Target, IacB from Actinomycetes: MSSTAQPMRALVAIGVTERFFAAPESERKAVFLATKTAFAGLAGRFGVRVLGTFDDDTLQIGPSTTFPWTCYLLLEVPGYDEVRAITNVFRETPVGDHQLWRYYKVEARLGRPLFFGEDT

Starting binder, a 118-residue nanobody: QVQLQESGGGLVQAGGSLRLSCTTSGFTFSRYSTSWFRQAPGEEREFVGRIKASGGSTRYADSVKGRFTISRDNAKNTFYLQMNSLKTEDTAVYYCAASRGFSEERYWGQGTQVTVSS

Structure prediction before any mutation:
């Protein structure tokens, strides 16, 4: 079966932790810059396609039951390994004496395209 | 010009309640998430709580959870901090702030003093 060549869809949900908000202004600026740098050139570095990135500050309908997520990456990926590598960026990217994952919580979902919006 | 102005600070006895207001102007308030911070003498400024621009999601520091409530009124370009069950440890200058998304706070108020006496 050649399904390893078929692209899949991934949704990476990102929330900001209390530690980010509790940090001094200089630390928060450093975290933001480190995040921006760590995800620059995402498509080429990880072999994925970025379908979109967005936040939900404008409107959230329905409360989240797991975490107050706020940032979303919608990706087309070859498979599981690329999703894991992207989520590990938070664990492995240094900022000051810490890593990005101190300031973020991350979940990812991987699946296939669905039928919403198809004409029939 | 962007302005944020806190009001409602003052002296209150421990166990009491106080409501702070932050009135804003000069930016599209409905597009900004808003936060409260506080600073006691000799201490670093600390996070108190945050509410998303839509008003649907809030976050609080552990030290105030269950006692403080943030709300906002987008029609009045104003957001609030309801402080209940106040403790002497809550004594501080309280600052309101605004930012877009999860980025650093872009705009700050001047601060209002809250003093909790025993």
């Amino acid at each position: 079966m050649s399904s390893t060549a078929q692209p899949m869809r991934a949704l990476v949900a990102i929330g900001v932790t209390e530690r980010f908000f509790a940090a001094p202004e200089s630390e928060r600026k450093a975290v933001f810059l480190a995040t921006k740098t760590a995800f620059a050139g995402l498509a080429g570095r990880f072999g994925v396609r970025v379908l979109g990135t967005f936040d939900d500050d404008t409107l959230q309908i329905g409360p989240s039951t797991t975490f107050p997520w706020t940032c979303y990456l919608l990706l087309e990926v070859p498979g599981y390994d690329e999703v894991r590598a992207i989520t590990n960026v938070f664990r492995e990217t240094p900022v000051g004496d810490h890593q990005l994952w101190r300031y973020y919580k991350v979940e990812a979902r991987l699946g296939r395209p669905l039928f919403f919006g198809e004409d029939t | 010009q962007v302005q944020l102005q806190e009001s409602g600070g003052g002296l209150v006895q421990a166990g009491g309640s106080l409501r702070l207001s932050c009135t804003t102007s000069g930016f599209t308030f409905s597009r900004y998430s808003t936060s409260w911070f506080r600073q006691a003498p000799g201490e670093e400024r600390e996070f108190v709580g945050r509410i998303k621009a839509s008003g649907g999601s809030t976050r609080y520091a552990d030290s105030v959870k269950g006692r403080f409530t943030i709300s906002r009124d987008n029609a009045k370009n104003t957001f609030y901090l309801q402080m209940n069950s106040l403790k002497t440890e809550d004594t501080a200058v309280y600052y309101c702030a605004a930012s877009r998304g999860f980025s650093e706070e872009r705009y700050w108020g001047q601060g209002t003093q809250v003093t909790v006496s025993s």

The site on IacB had two characters. Val16, Phe20, Phe21, Phe32, Cys71 and Tyr104 offered largely nonpolar surface, while a loop running from Asp55 to Gln60 presented three consecutive aspartates. The starting nanobody met the nonpolar part chiefly with Phe102 of CDR3 and framework Phe47, and the acidic loop with Ser33 of CDR1 and Lys52 of CDR2.

All structures and effects on binding described here came from computation, and none was measured in an experiment. Residues are numbered sequentially along each chain, not by an antibody scheme.

## Variant 1: F102V+E104A

The CDR3 pair F102V+E104A underperformed the starting baseline in silico. Binder Phe102 had rested against target Val16, Cys71 and Tyr104, whereas binder Glu104 only grazed target Lys29 and Phe32. The variant could not be placed reliably, but trading a ring for the small valine was the likelier cost.

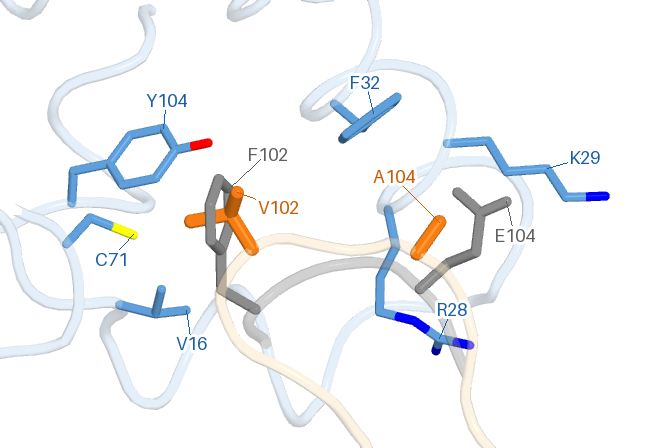
F102V+E104A near target Val16, Phe32, Cys71 and Tyr104, with old side chains gray, new ones orange and target residues blue. In every panel, a dashed line is a polar contact in that particular model; some don't hold up in repeat predictions, and the text doesn't count them.

## Variant 2: R50L+S103T+E104R

For R50L+S103T+E104R, the predicted effect was negative. Arg50 of CDR2 had lain against target Phe21, and Ser103 of CDR3 against target Phe32. With three substitutions and no dependable model of the complex, the loss could not be assigned to any one.

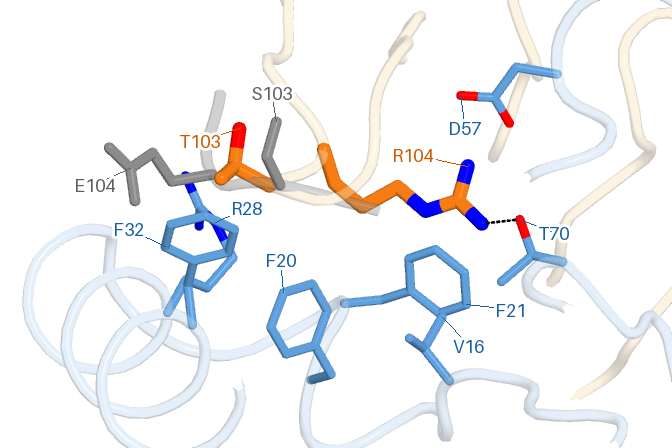
S103T+E104R with target Phe20, Phe21, Arg28 and Phe32.

## Variant 3: K52R+R59A

K52R+R59A, both in CDR2, underperformed in silico. Binder Lys52 had formed a salt bridge with target Asp56 and hydrogen bonds to Gln60 and the Trp69 backbone. Binder Arg59 had hydrogen-bonded to the target's Val16 backbone. An alanine side chain cannot make that bond, and arginine may have been too broad for the lysine's niche, although the new arrangement was uncertain.

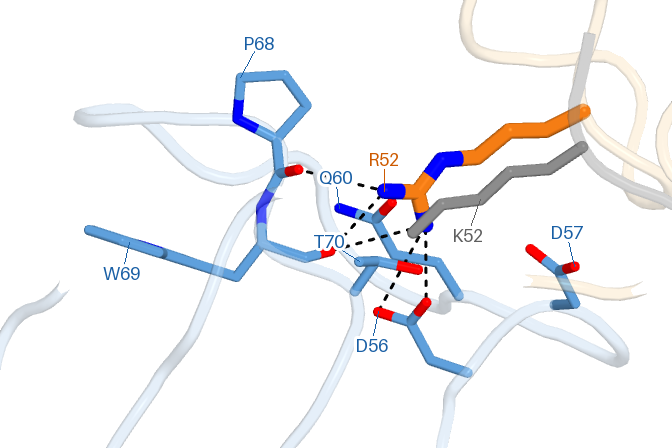
K52R beside target Asp56, Asp57, Gln60 and Trp69.

## Variant 4: R106W

R106W outperformed the baseline in silico and was carried forward. Arg106 of CDR3 had lacked a steady partner, whereas tryptophan settled against target Phe21. Pairing two aromatic rings buries nonpolar surface, which plausibly outweighed the lost contact between binder Ser103 and target Phe32.

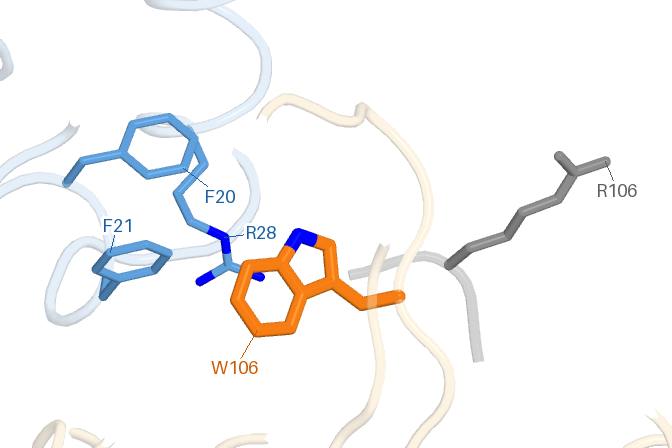
R106W beside target Phe20, Phe21 and Arg28.

## Variant 5: R50Y+K52R

R50Y+K52R had a strongly negative predicted effect, and no credible binding mode emerged. It altered both the binder's contact with target Phe21 and its anchor on Asp56. K52R had now appeared in two losing variants, casting suspicion on it without isolating it.

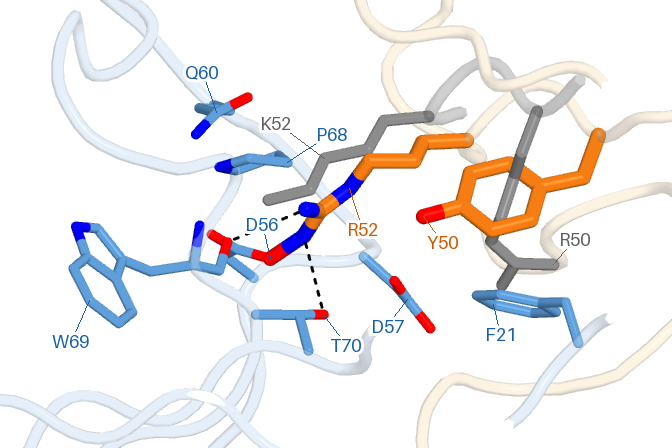
R50Y+K52R with target Phe21, Asp56, Asp57 and Gln60.

## Variant 6: S33N+R59H+F102M

Spanning all three CDRs, S33N+R59H+F102M underperformed in silico. Binder Ser33 and Arg59 had hydrogen-bonded to target Asp57 and the Val16 backbone, respectively, and the binder's Phe102 by now also reached target Phe20 and Phe32. The replacements kept broadly similar polarity but differed in shape. That may have mattered, though no trustworthy structure was available to show it.

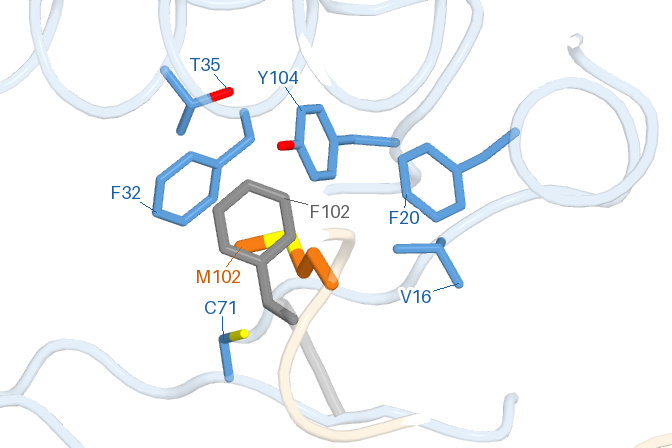
F102M among target Val16, Phe20, Phe32, Cys71 and Tyr104.

## Variant 7: S30Q+R50S+R59I

The predicted effect of S30Q+R50S+R59I was negative. On the binder, Gln30 remained marginal and Ser50 still met target Phe21. Binder Ile59 lay against target Thr17, Glu18 and Phe21 but could not donate arginine's hydrogen bond to the Val16 backbone. Binder Ser33 also lost its bond to target Asp57, so added packing apparently did not repay the missing polar contacts.

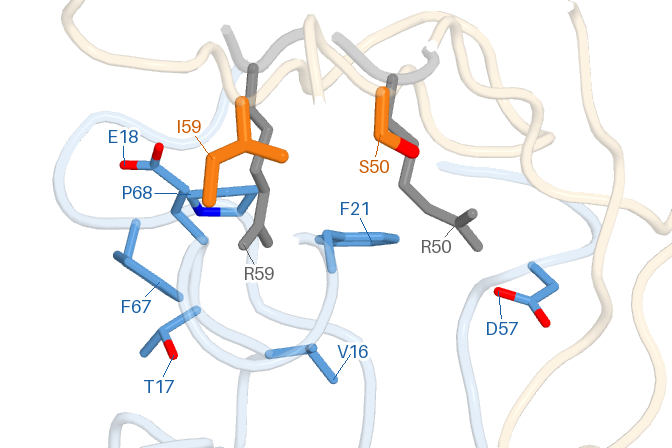
R50S+R59I with target Val16, Thr17, Glu18 and Phe21.

## Variant 8: Y32I+W106D

Y32I+W106D underperformed by a wide margin in silico, leaving the binding geometry unresolved. Tyr32 of CDR1 had made no lasting target contact, though it might have supported its own loop. The more direct explanation was that a charged aspartate replaced the binder's tryptophan against nonpolar target Phe21.

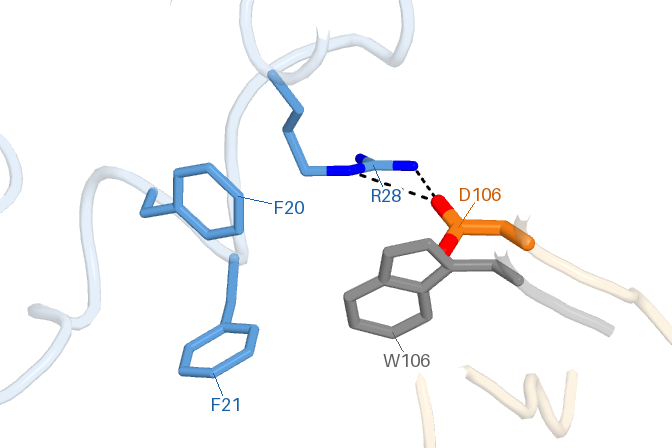
W106D near target Phe20, Phe21 and Arg28.

## Variant 9: F102K+E104D

With F102K+E104D, the predicted effect was negative. Lysine introduced charge where binder Phe102 had occupied nonpolar surroundings, and aspartate shortened a side chain that had leaned on target Phe32. Burying charge is costly, a reasonable guess at the cause given that the complex could not be modelled with confidence.

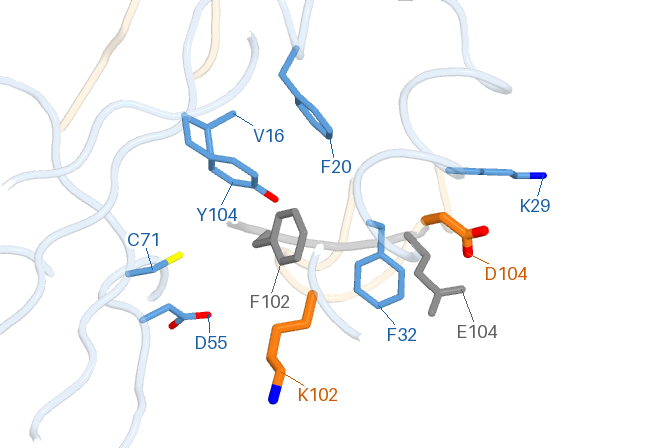
F102K+E104D with target Phe20, Lys29, Phe32 and Cys71.

## Variant 10: G56D+S57A+E104W

G56D+S57A+E104W outperformed in silico, and all three joined R106W in the baseline. Where binder Glu104 had packed only against target Phe32, tryptophan spread across Glu25, Arg28, Lys29 and Phe32, its backbone hydrogen-bonding to Arg28. A broad ring suits the aliphatic stems of such charged residues.

In CDR2, the new Asp56 touched target Leu59 and bonded to the Gln60 backbone, while binder Ala57 rested on that same glutamine. Either region could have supplied the gain, which came despite binder Lys52 and Arg59 losing their bonds to the target backbone at Trp69 and Val16.

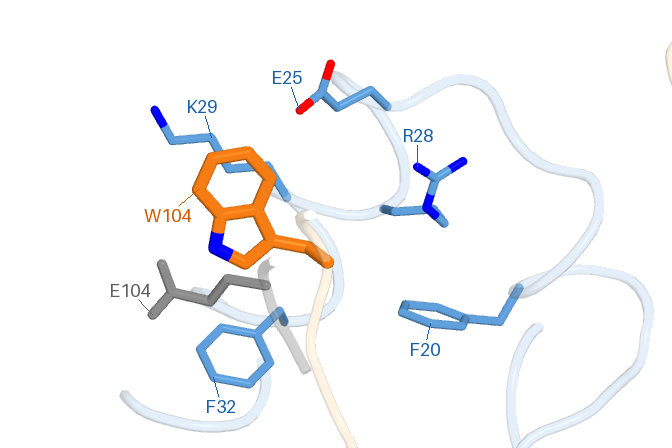
E104W beside target Glu25, Arg28, Lys29 and Phe32.

## Variant 11: W104L+W106I

W104L+W106I had a roughly neutral predicted effect and was not kept. Binder Leu104 retained target Lys29 and Phe32, and binder Ile106 retained target Arg28. Smaller hydrophobic side chains seemed adequate at these positions in this arrangement, despite covering less surface.

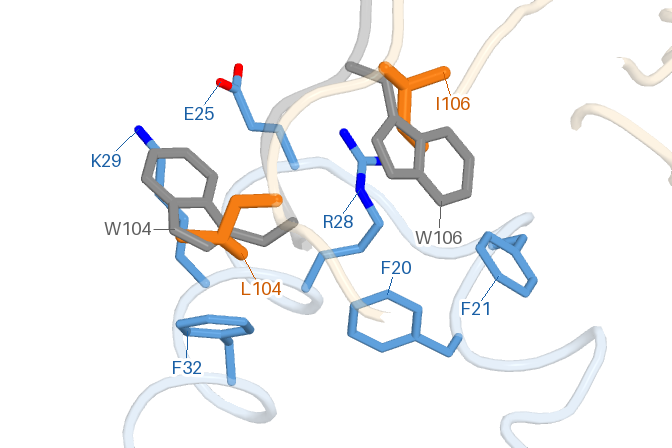
W104L+W106I with target Phe21, Arg28, Lys29 and Phe32.

## Variant 12: S33G

S33G performed about level with the baseline in silico, so serine stayed. Glycine gave up the hydrogen bond to target Asp57, while binder Ala53 gained contact with target Thr58. The bond was apparently dispensable here, or offset by small rearrangements.

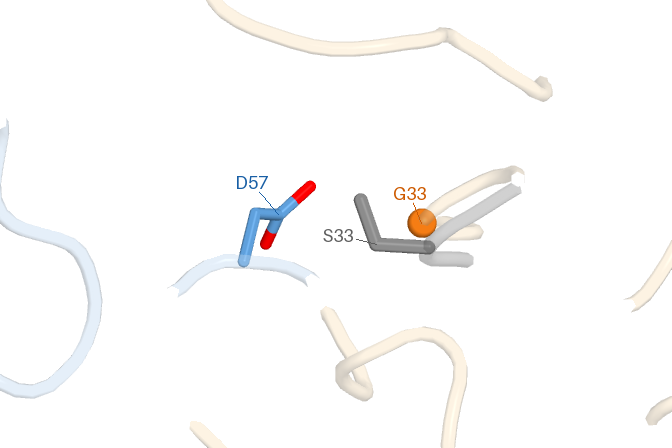
S33G next to target Asp57.

## Variant 13: K52S+W104E+E105K

K52S+W104E+E105K underperformed in silico. Binder Lys52 had engaged the target loop from Asp56 to Gln60; serine hardly reached it and lost the salt bridge. Glutamate at binder position 104 kept only target Phe32. Binder Lys105 removed a likely repulsion with target Glu25 but found no steady partner, presumably too little to balance those losses.

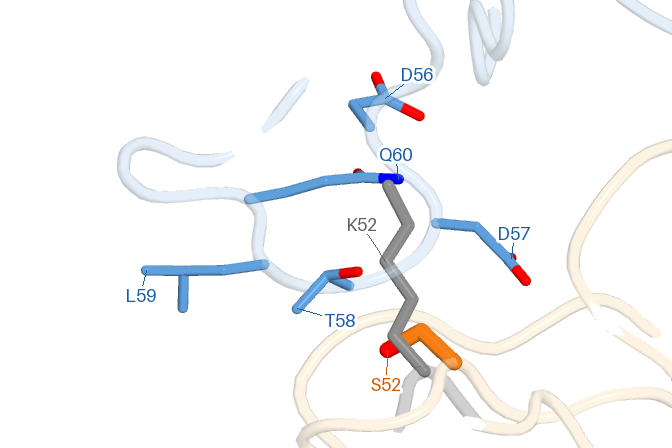
K52S beside the target loop from Asp56 to Gln60.

## Variant 14: R50W+F102S

The predicted effect of R50W+F102S was strongly negative. In this baseline, binder Arg50 touched target Phe21 and Trp69 and formed a salt bridge with Asp57. No reliable complex was obtained, but tryptophan may have crowded that spot, and serine could hardly have filled the nonpolar space vacated by binder Phe102.

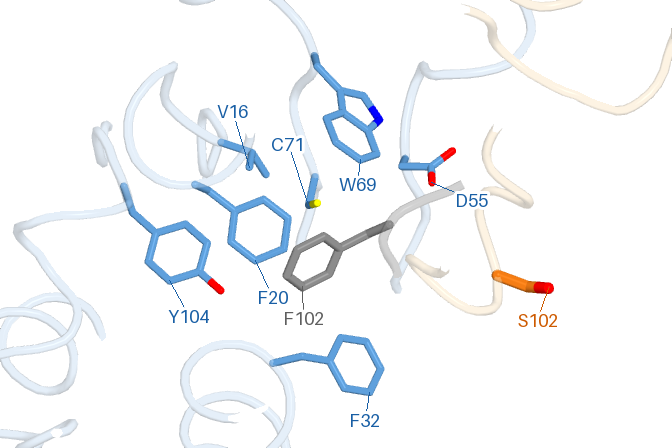
F102S laid onto the baseline pose, with target Val16, Phe20, Phe32 and Tyr104.

## Variant 15: F102Y

On its own, F102Y underperformed in silico. The binder shifted, and tyrosine merely brushed target Asp55, abandoning the contacts with Val16, Phe20, Phe32, Trp69, Cys71 and Tyr104. The added hydroxyl probably fitted that patch poorly, and the ring found no substantial alternative.

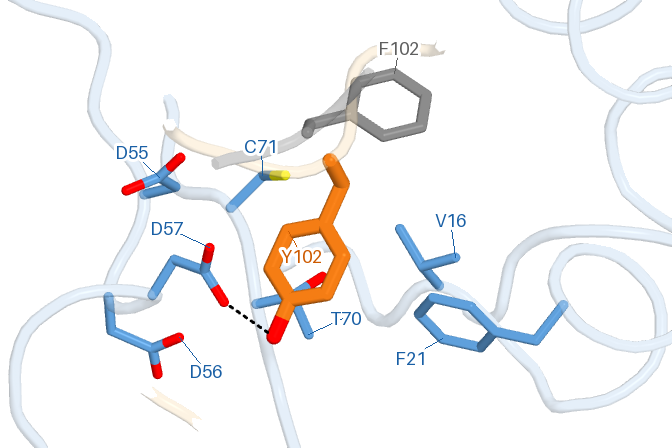
F102Y near target Val16, Asp55, Asp57 and Cys71.

## Variant 16: R50L+F102H

R50L+F102H greatly outperformed in silico and became the baseline. The binder moved again, but His102 nestled against target Asp55, Asp57 and Thr70 and hydrogen-bonded to Asp57. A compact ring that donates hydrogen bonds suits this acidic loop. Binder Leu50 made no steady contact, giving up arginine's salt bridge and perhaps freeing target Asp57 for the histidine.

Binder Trp104 now covered target Phe20, Phe32, Cys71 and Tyr104, much of the phenylalanine's former patch. New hydrogen bonds linked the binder's Arg31 backbone to target Thr58 and its framework Glu44 to the target's Glu25 backbone. Neither substitution was tested alone, so the credit belonged to the pair.

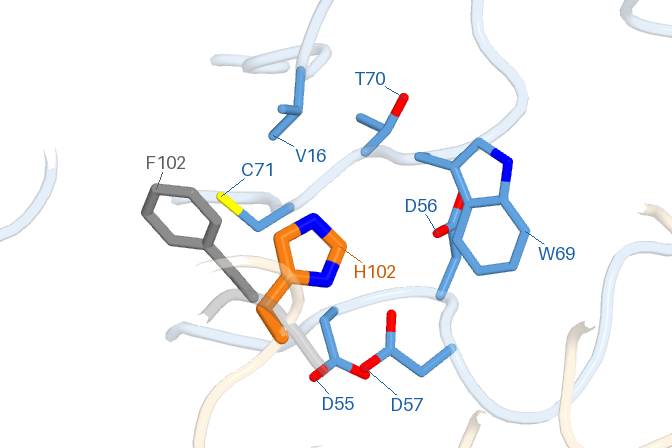
F102H with target Asp55, Asp56, Asp57 and Thr70.

## Variant 17: R59F

R59F produced a large negative predicted effect. In the baseline, binder Arg59 again hydrogen-bonded to the target's Val16 backbone and lay on Phe21. The variant had no well-defined placement, but phenylalanine's inability to donate that bond offered an explanation consistent with the earlier losses involving this position.

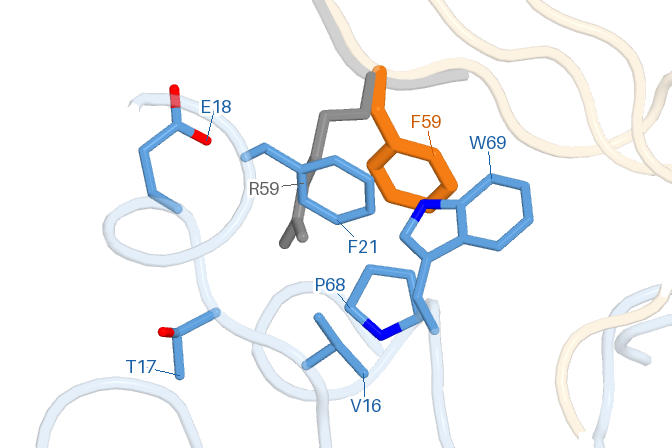
R59F laid onto the baseline pose, with target Val16, Thr17, Glu18 and Phe21.

## Variant 18: S33A+L50R+S103G

S33A+L50R+S103G underperformed heavily in silico. Binder Ala33 still touched target Asp57 but lost the hydrogen bond, and binder Gly103 surrendered contacts with target Val16 and Phe21. The restored Arg50 regained its salt bridge to target Asp57, possibly competing with binder His102. Any of the three could have contributed.

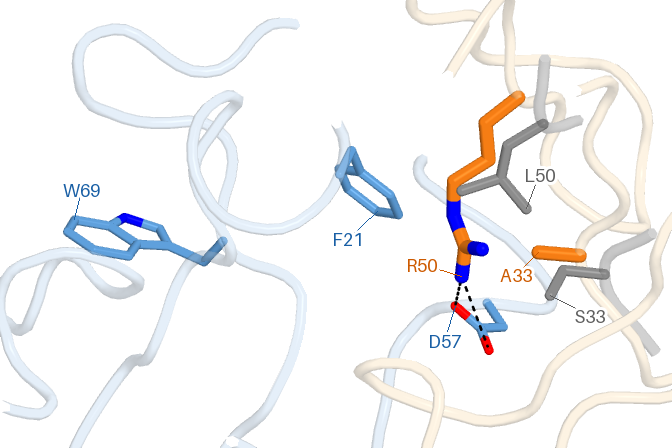
S33A+L50R near target Phe21, Asp57 and Trp69.

## Variant 19: L50I

For L50I, the predicted effect was essentially neutral, and leucine was retained. Isoleucine added a contact with target Trp69 without evident benefit, suggesting that extra packing from binder position 50 mattered little.

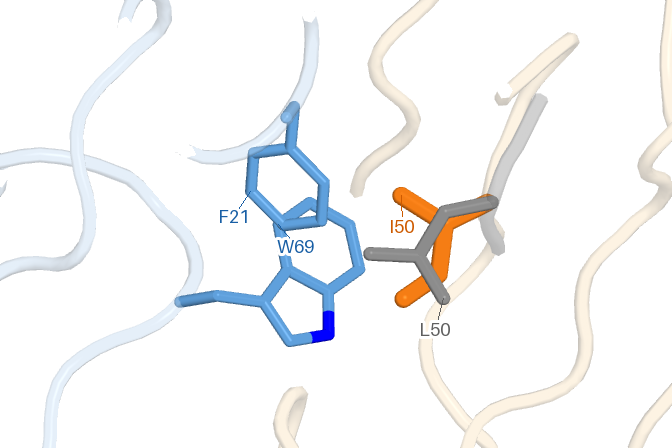
L50I beside target Phe21 and Trp69.

## The resulting design

The best design was Variant 16, carrying R50L+G56D+S57A+F102H+E104W+R106W. It far outperformed the starting nanobody in silico, and its interface was modelled with confidence.

Final sequence: QVQLQESGGGLVQAGGSLRLSCTTSGFTFSRYSTSWFRQAPGEEREFVGLIKASGDATRYADSVKGRFTISRDNAKNTFYLQMNSLKTEDTAVYYCAASRGHSWEWYWGQGTQVTVSS

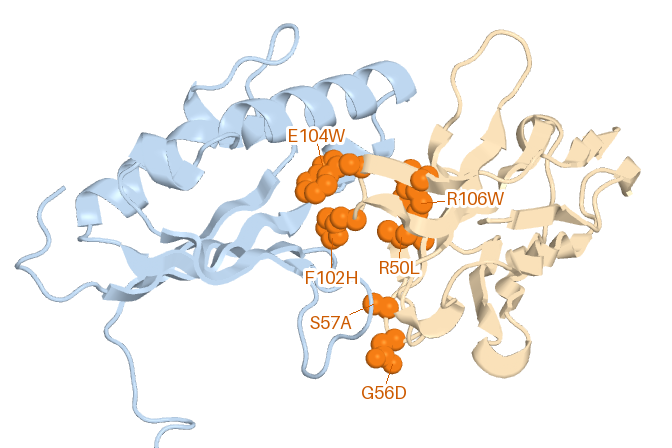
The final complex, with IacB pale blue, the nanobody pale orange and side chains differing from the start as orange spheres.

The predictions favored a binder that offered hydrogen-bond donors to IacB's acidic loop and a large ring to its nonpolar patch. At the loop, this meant binder Lys52 paired with target Asp56, and binder His102, introduced together with Leu50, joining Ser33 and Ser99 around target Asp57. At the patch, it meant binder Trp104 against target Phe20, Phe32, Cys71 and Tyr104. Binder Arg59 supplied a long donor to the target's Val16 backbone and, with binder Phe47 and Ser103, covered target Phe21. Framework Glu44 and Arg45 added polar contacts around target Glu25. Tryptophan at binder position 106 helped early, although it was not among the final design's main contacts.

The predictions most clearly disfavored phenylalanine at binder position 59 and, in the earlier arrangement, tyrosine at 102. Combined substitutions also argued against replacing Lys52, putting a small or flexible side chain at 102, or placing acidic residues at 104 and 106. Once His102 was present, leucine or isoleucine was the better-supported choice at position 50.